The starting design is a 90-residue helical minibinder that lays its second and third helices against a fusion product of 3-hydroxyacyl-CoA dehydrogenase from Pseudomonadota, possibly represented here by a single domain. All structures and binding outcomes described here are computed predictions, not measurements.

Target sequence: MSDLESRFQEAVEKVRSAPEDGGFKPSNEYKLKMYALYRQAVDGDVQGKKPGMLNPIARYKWQAWADMKGKSSEDAMQAYVAEVEKVEAEYG

Starting design: GAEELLKRLLDAWENGDYSKKELIELIVEAGLYIKENPPLKPEHRKLYDSILEAALNVEDKSEKALRAVIKDEIKYMRILAEREERGELQ

Co-folded model of the target and the binder:
């Protein structure tokens, strides 16, 4: 496992295990961005049919991932790690 | 663009003939556009965050609540229309 992959997996675990009563309260914008970076890093370019507007959570998640199209796995991992480090520097 | 969406939002606000489904579709579409154009000024952040939250939760809203979301989207879309005229959309 590369150094970047290790840092990525650590960052993912930090996001998953973040206490709800901590100082950082993620916005919906942040949640969508992190979802999209994770999917781009792990699964590549957007897959599946565009959800309809009557399923807004799925539609927004799909679009956030679609907006990452063309970003390499490595760049998505790096961006994900950078966002987590930014939050840690501010709230750590 | 922002001007076209603003016209559609204003029509929905003024016109009582929109179904709940049509309001939801418009709210979600306008919300997607808004999401791609986050605020440049801190004083717009609260409105932006509120709209995104509302758009993600439209399925549980009454028609009255949906129209309240339309009103908020109009407010933000006016900001975007001004940014569009100045070439400042992202």
């Amino acid at each position: 496992m590369s150094d970047l992959e290790s840092r990525f997996q650590e960052a993912v675990e930090k996001v998953r295990s973040a206490p709800e009563d901590g100082g950082f309260k993620p916005s919906n914008e942040y949640k969508l961005k992190m979802y999209a970076l994770y999917r781009q890093a792990v699964d590549g370019d957007v897959q599946g049919k565009k959800p309809g507007m009557l399923n807004p959570i799925a539609r927004y998640k799909w679009q956030a991932w679609a907006d990452m199209k063309g970003k390499s796995s490595e760049d998505a991992m790096q961006a994900y790690v950078a966002e987590v480090e930014k939050v840690e520097a501010e709230y750590g | 663009g922002a001007e076209e969406l603003l016209k559609r939002l204003l029509d929905a606000w003024e016109n009582g003939d929109y179904s709940k489904k049509e309001l939801i579709e418009l709210i979600v579409e306008a919300g997607l556009y808004i999401k791609e154009n986050p605020p440049l000024k801190p004083e717009h952040r609260k409105l932006y965050d509120s709209i995104l939250e509302a758009a993600l939760n439209v399925e549980d809203k009454s028609e009255k609540a949906l129209r309240a979301v339309i009103k908020d989207e109009i407010k933000y879309m006016r900001i975007l229309a001004e940014r569009e005229e100045r070439g400042e959309l992202q």

On binder helix 2, K21, I24, E25 and E29 cover the target loop carrying M53 and L54. Binder V28 and L32 pack against target M53 and Y60, and each makes a backbone hydrogen bond with that tyrosine. From helix 3, binder L52, A55 and L56 also meet target Y60. Among the polar contacts, binder R45 forms a salt bridge with target E29, and binder E53 hydrogen-bonds to target N28.

Every mutation is in the binder. Each mutant is compared with the parent sequence, meaning the best design up to that point.

## Mutant 1: E25→Y + E36→N

With E25→Y + E36→N, predicted binding is greatly reduced. In the parent, E25 rests against target M53 and L54, while E36 lies near the like charge of target D67. A neutral asparagine might ease that repulsion, but the mutant cannot be placed reliably on the target, and the effects of the two mutations cannot be separated.

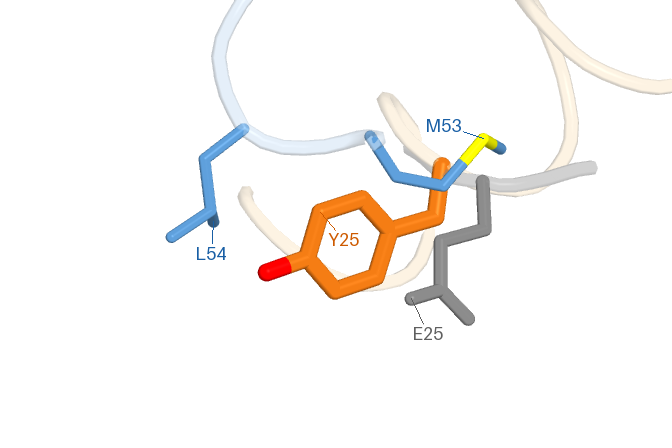
E25→Y beside target M53 and L54, with the old side chain in gray, the new one in orange and target residues in blue. Here and below, any dashes link polar atoms that lie close in one sampled model; the discussion ignores those that don't recur across predictions.

## Mutant 2: N57→H

N57→H is predicted to be strongly deleterious. Binder N57, on helix 3, has no consistent contact with the target, yet with histidine there the complex has no dependable arrangement. The contacts do not explain this result.

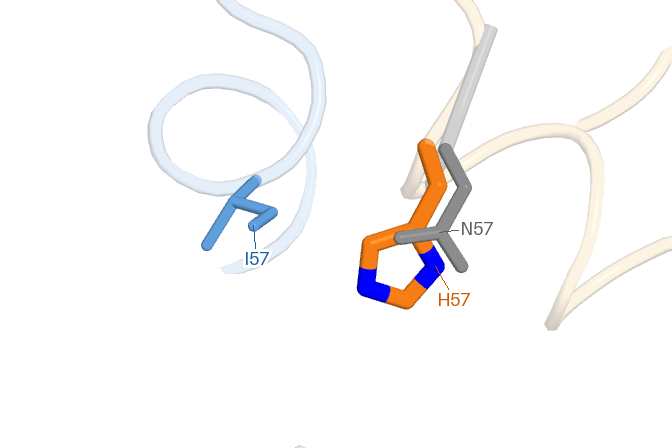
N57→H, shown with target I57.

## Mutant 3: L32→Y

The modelled interface deteriorates sharply with L32→Y. Binder L32 sits on helix 2 among target M53, R59, Y60 and Q63, and the tyrosine mutant has no well-defined binding mode. The site probably suits the size and shape of leucine, which a rigid ring ending in a hydroxyl does not reproduce.

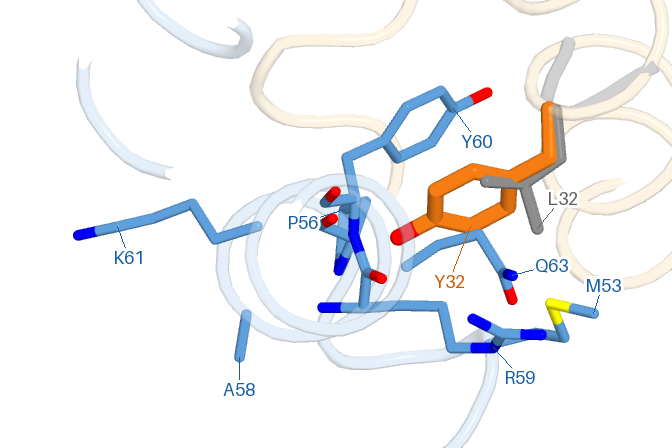
L32→Y laid onto the parent's pose, with target residues including M53, R59, Y60 and Q63.

## Mutant 4: Y48→F

Y48→F is computed to be favorable. On helix 3, the tyrosine only grazes target E29, whereas phenylalanine packs against it. Glutamate has a short hydrocarbon stretch beneath its charged tip, and removing the hydroxyl may let the ring settle closer to it. F48 is carried forward in the parent sequence.

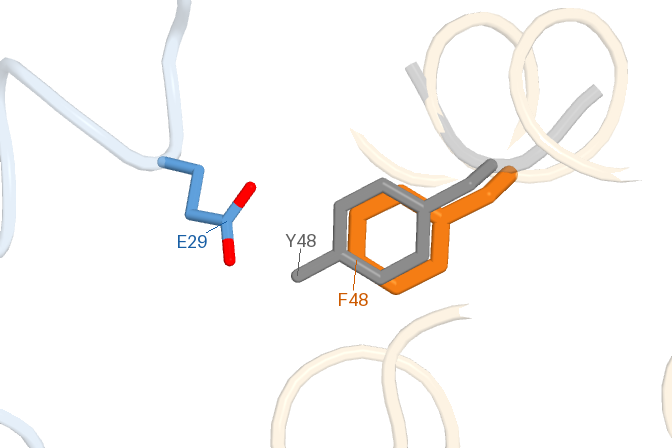
Y48→F next to target E29.

## Mutant 5: E25→W

Predicted affinity falls steeply with E25→W. The parent's glutamate lies along target M53 and L54, while the tryptophan mutant's position on the target is uncertain. Hydrophobic neighbors might seem to invite a large ring, but this spot appears to prefer glutamate's particular reach and flexibility, and perhaps its charge.

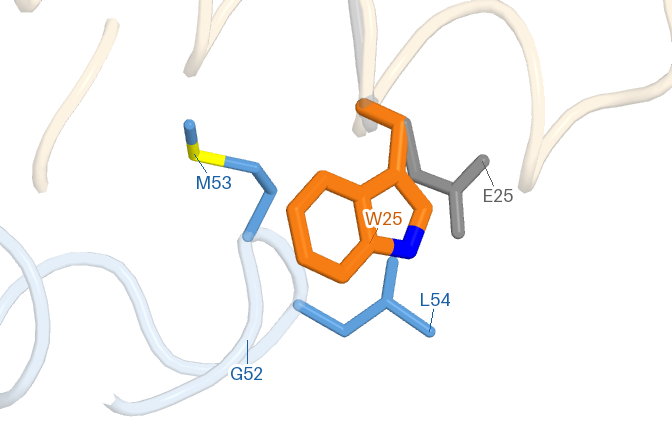
E25→W superimposed on the parent's pose, with target G52, M53 and L54.

## Mutant 6: W13→K

Predicted binding is improved by W13→K. Position 13 is on helix 1, and neither residue keeps up a contact with the target, so the interface offers no direct explanation. Lysine favors helices and tolerates solvent well, which could benefit the binder's own fold. K13 joins F48 in the parent sequence.

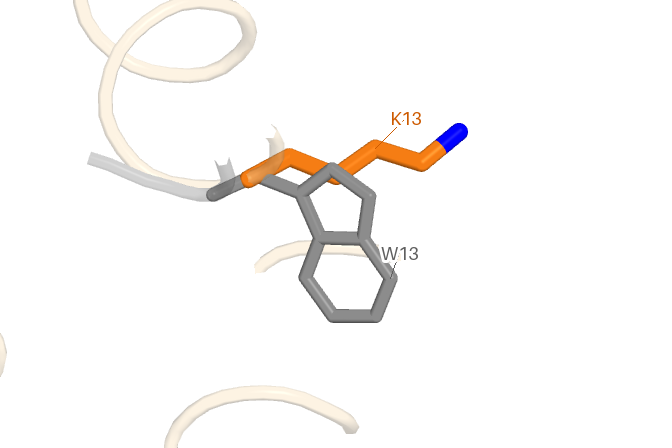
W13→K, with no target residue near enough to be drawn.

## Mutant 7: L56→W

L56→W is computed to be highly unfavorable. From helix 3, L56 fits against target N28, I57 and Y60, and with tryptophan no convincing complex emerges. Both side chains are hydrophobic, so the result suggests that this patch also depends on leucine's smaller, aliphatic shape.

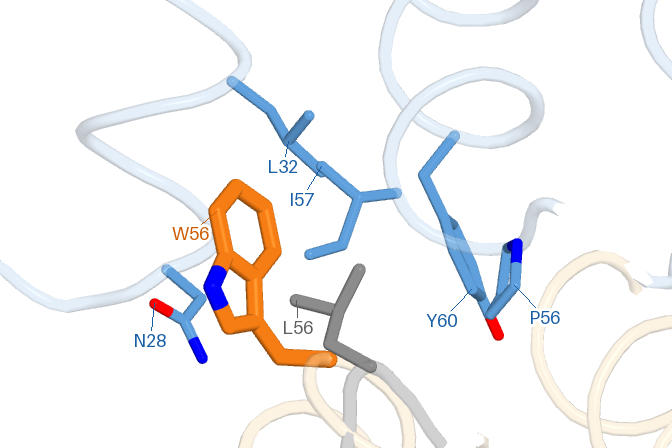
L56→W among target N28, L32, P56, I57 and Y60.

## Mutant 8: E53→Y

E53→Y brings a large fall in predicted affinity. The glutamate on helix 3 hydrogen-bonds to target N28, whereas tyrosine makes only glancing contact with it. A carboxylate is a good acceptor for the asparagine amide, and losing that pairing is the likely cost.

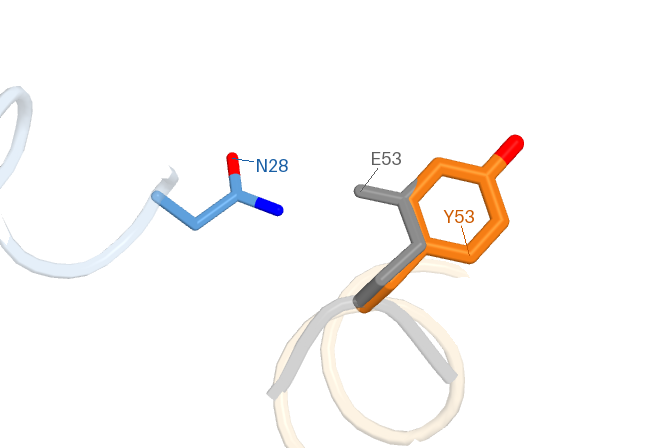
E53→Y beside target N28.

## Mutant 9: V28→I

With V28→I, the modelled interface deteriorates severely. Binder V28 nestles against target M53, P56 and Y60 and makes a backbone hydrogen bond with the tyrosine. Isoleucine adds just one methylene group, yet the mutant finds no settled placement. There may be no spare room where helix 2 approaches the target so closely.

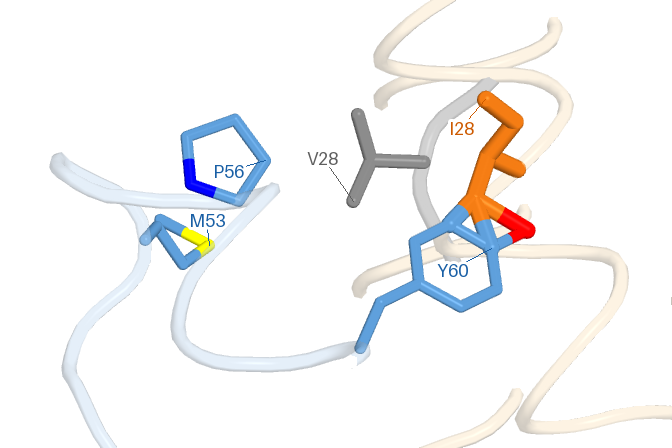
V28→I with target M53, P56 and Y60.

## Mutant 10: L52→F

L52→F is predicted to be very deleterious. In the current parent, L52 on helix 3 presses against target N28 and E29, but the mutant's docking is too uncertain to assign contacts. Leucine plausibly fills this space without disturbing the polar interactions that those same target residues make with the binder.

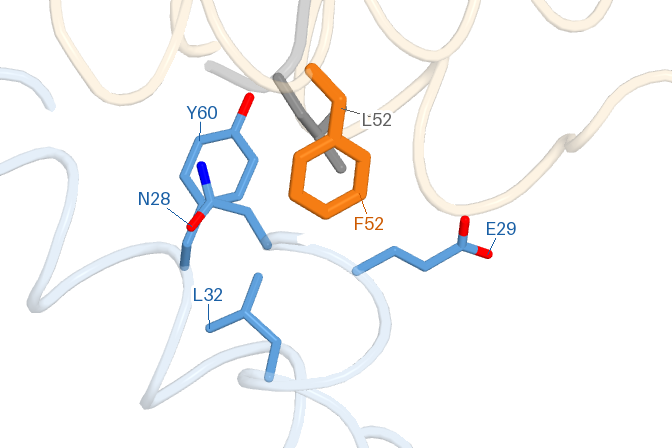
L52→F near target N28, E29, L32 and Y60.

## Mutant 11: L32→F + E36→N

Predicted binding is much reduced for L32→F + E36→N. In the parent, binder L32 contacts target R59, Y60 and Q63, and E36 remains close to target D67. The mutant has no reliable bound arrangement. A poorly fitting ring at position 32 would agree with L32→Y, although a contribution from E36→N cannot be excluded.

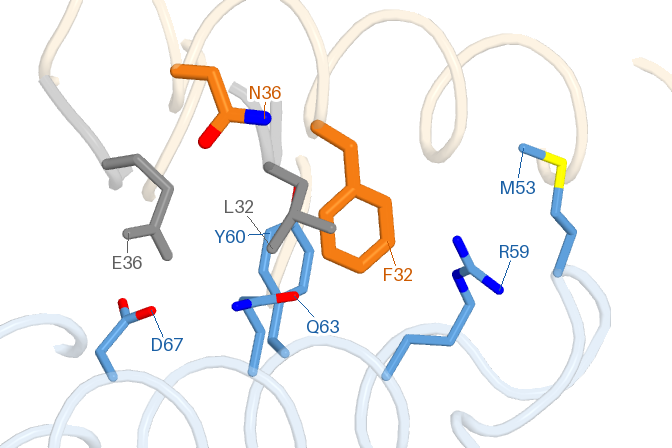
L32→F + E36→N with target M53, R59, Y60, Q63 and D67.

## Mutant 12: L32→V + L56→E

The pair L32→V + L56→E is computed to be strongly unfavorable. These leucines reach target Y60 from different helices, and without them the binder's orientation is unresolved. Valine shortens one hydrophobic side chain, while glutamate would bring a charge up to target I57 and Y60. Either mutation, or both, could be responsible.

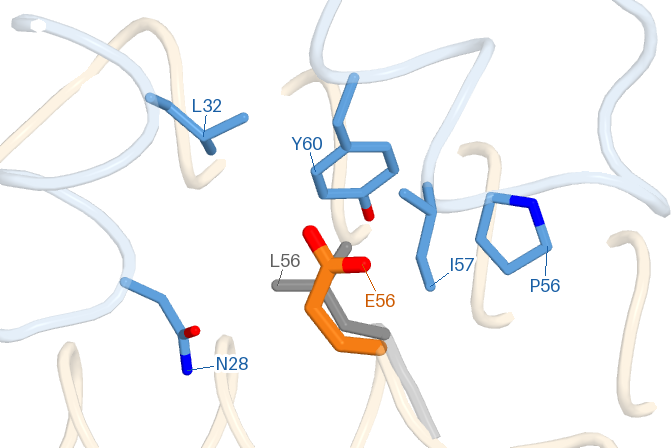
L56→E laid onto the parent's pose, with target N28, L32, P56, I57 and Y60.

## Mutant 13: R45→L

Predicted affinity falls with R45→L, though less drastically than in the preceding mutant. Arginine on helix 3 forms a salt bridge with target E29, whereas leucine makes no lasting target contact. The like-charge approach of binder D49 to target E29 also disappears, but any relief apparently fails to make up for the lost bridge.

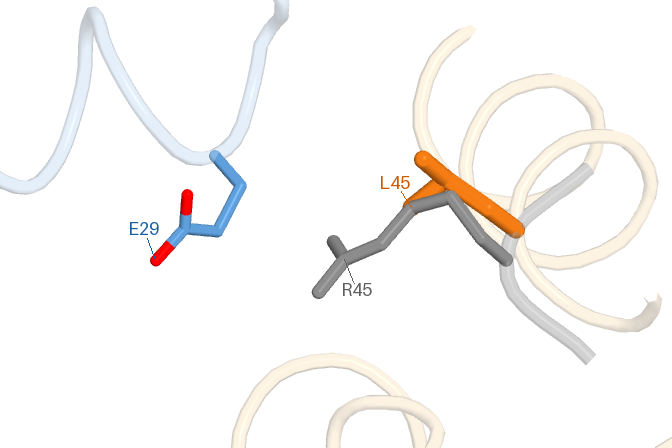
R45→L, shown with target E29.

## Mutant 14: E25→D

E25→D greatly reduces predicted binding. The parent's E25 leans on target L54, and the aspartate mutant yields no trustworthy model of the complex. Because aspartate keeps the charge but is a methylene shorter, negative charge alone seems insufficient, and the length of the side chain probably matters. Aspartate is also less suited to helices.

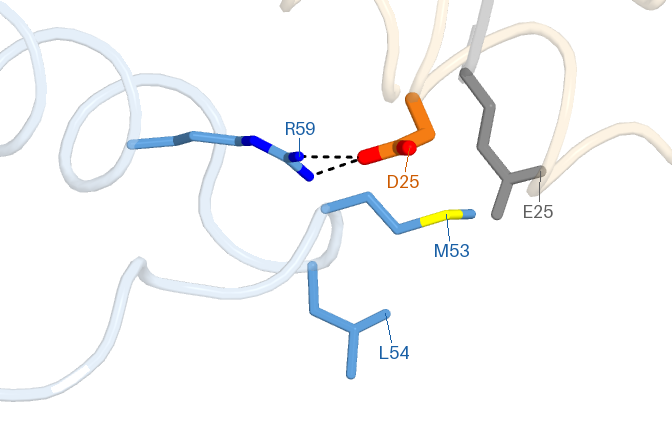
E25→D near target M53, L54 and R59.

## Mutant 15: L52→K + E53→L

The modelled interface deteriorates badly with L52→K + E53→L. In the parent, L52 packs against target N28 and E29, and E53 hydrogen-bonds to target N28. No clear binding mode remains in the mutant. Lysine puts a charge at a packing position, and a leucine side chain cannot hydrogen-bond, but the share of each in the loss is unknown.

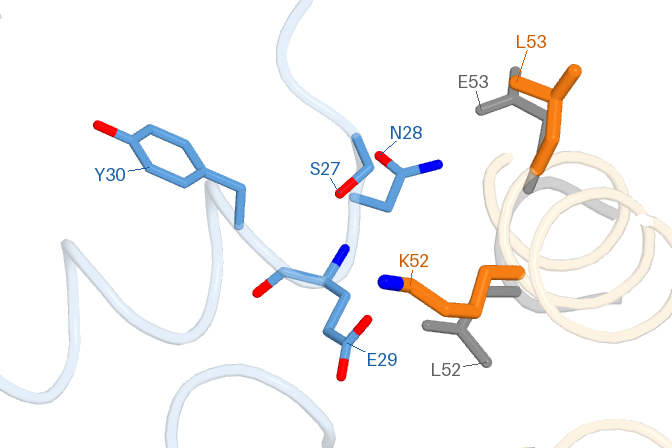
L52→K + E53→L overlaid on the parent's pose, with target S27, N28, E29 and Y30.

## Mutant 16: V28→R

V28→R is predicted to be highly deleterious. It puts a long, charged side chain where valine meets the largely nonpolar surface of target M53, P56 and Y60, and the binder can no longer be positioned with confidence. Together with V28→I, this points to a site that needs a small hydrophobic residue.

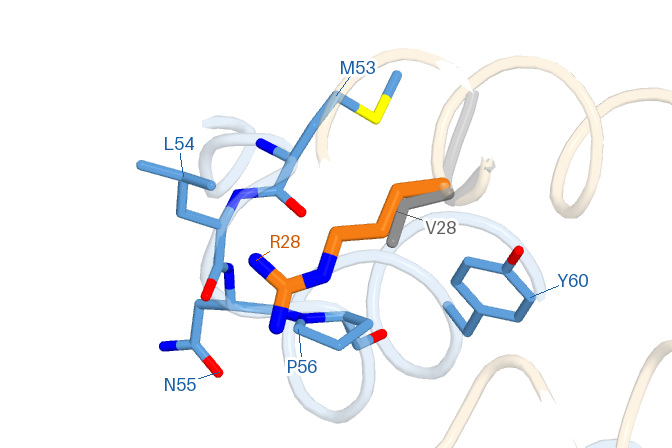
V28→R laid onto the parent's pose, with target M53, L54, N55, P56 and Y60.

## Mutant 17: E25→Q + L56→N

For E25→Q + L56→N, predicted affinity falls sharply. The parent's E25 touches target L54, and its L56 covers target N28, I57 and Y60, while the mutant's placement is uncertain. Glutamine keeps the length of glutamate without its charge, and asparagine makes position 56 polar. Since they change together, this does not establish that position 25 needs a charge.

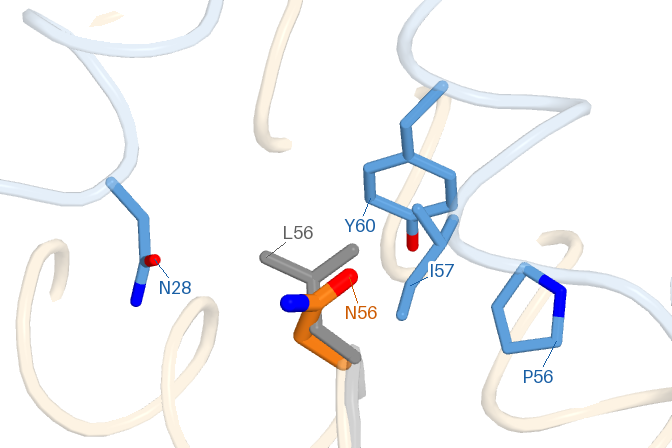
L56→N superimposed on the parent's pose, with target N28, P56, I57 and Y60.

## Mutant 18: N57→H + V58→A

The modelled interface improves with N57→H + V58→A. On helix 3, H57 brushes target I57, where asparagine had no consistent contact, and A58 skims target P56 much as valine did. Firmer packing appears elsewhere: binder L32 meets target M53, and binder K35 and A55 meet target Y60. These contacts are present in the starting design but missing from the parent.

The smaller alanine may allow the helices to settle differently. However, N57→H alone is computed to be strongly unfavorable in the starting design, V58→A is never tested alone, and the parent now carries F48 and K13, so neither mutation can take sole credit. Both are carried forward.

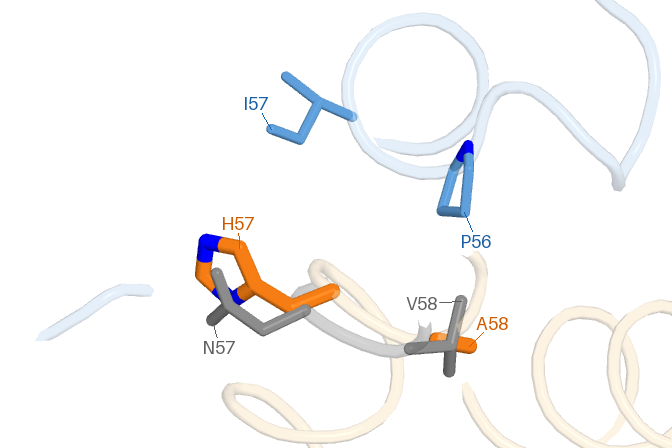
N57→H + V58→A beside target P56 and I57.

## Mutant 19: L32→V + E59→D

L32→V + E59→D is computed to be very unfavorable. In the parent, binder L32 lies against target M53, R59, Y60 and Q63, and E59 on helix 3 rests on target P56. The mutant has no dependable docking geometry. Both replacements are shorter and may fall short of their partners, though neither is tested by itself.

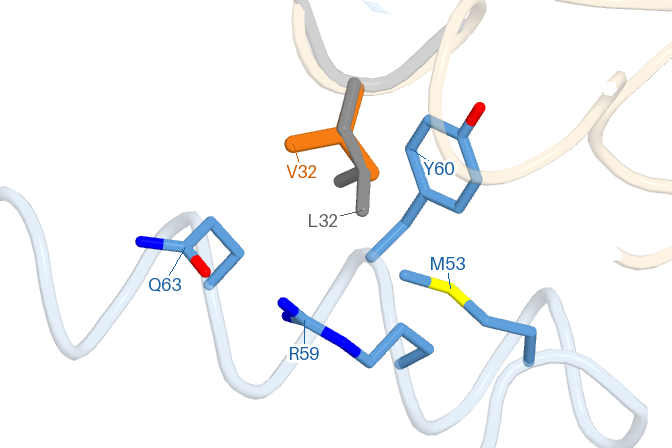
L32→V overlaid on the parent's pose, with target M53, R59, Y60 and Q63.

## The best design and what the target favors

The best design is mutant 18, which carries W13→K + Y48→F + N57→H + V58→A. Its predicted binding is greatly improved over the starting design, and its interface is modelled with confidence.

Final sequence: GAEELLKRLLDAKENGDYSKKELIELIVEAGLYIKENPPLKPEHRKLFDSILEAALHAEDKSEKALRAVIKDEIKYMRILAEREERGELQ

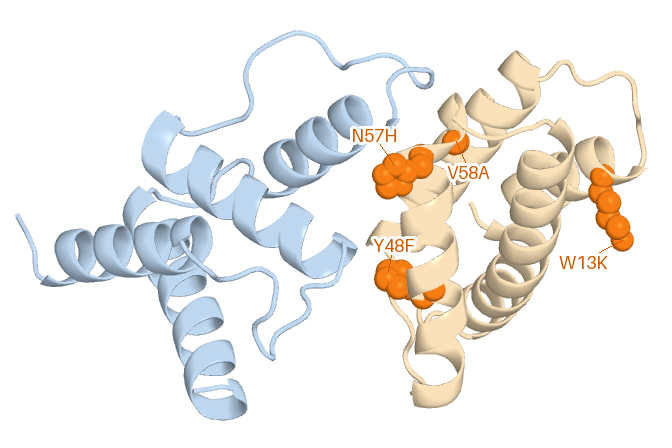
The whole final complex, with the target in pale blue, the binder in pale orange and side chains that differ from the start as orange spheres.

The predictions favor a binder that surrounds target Y60 and the neighboring M53, P56 and I57 with closely fitted aliphatic side chains. That means valine at binder position 28 and leucine at 32, 52 and 56, supported by K35 and A55, with backbone hydrogen bonds from positions 28 and 32 to target Y60. Aromatic replacements for these leucines are best avoided, as is extra bulk at 28, even isoleucine. Shorter or polar replacements for the leucines also fare poorly, although they are tested only in pairs.

Around this core, the predictions favor glutamate at binder position 25 against the target's M53 and L54, glutamate at 53 to hydrogen-bond with target N28, and arginine at 45 with phenylalanine at 48 to engage target E29. Trading these charged residues for hydrophobic ones reduces predicted binding in each case tried, and so does shortening E25 to aspartate.

The predicted gains come from positions that start with little or no target contact: lysine at 13, phenylalanine at 48, and histidine at 57 together with alanine at 58. For this target, the predictions favor keeping the core and its polar partners intact and adjusting the residues around them.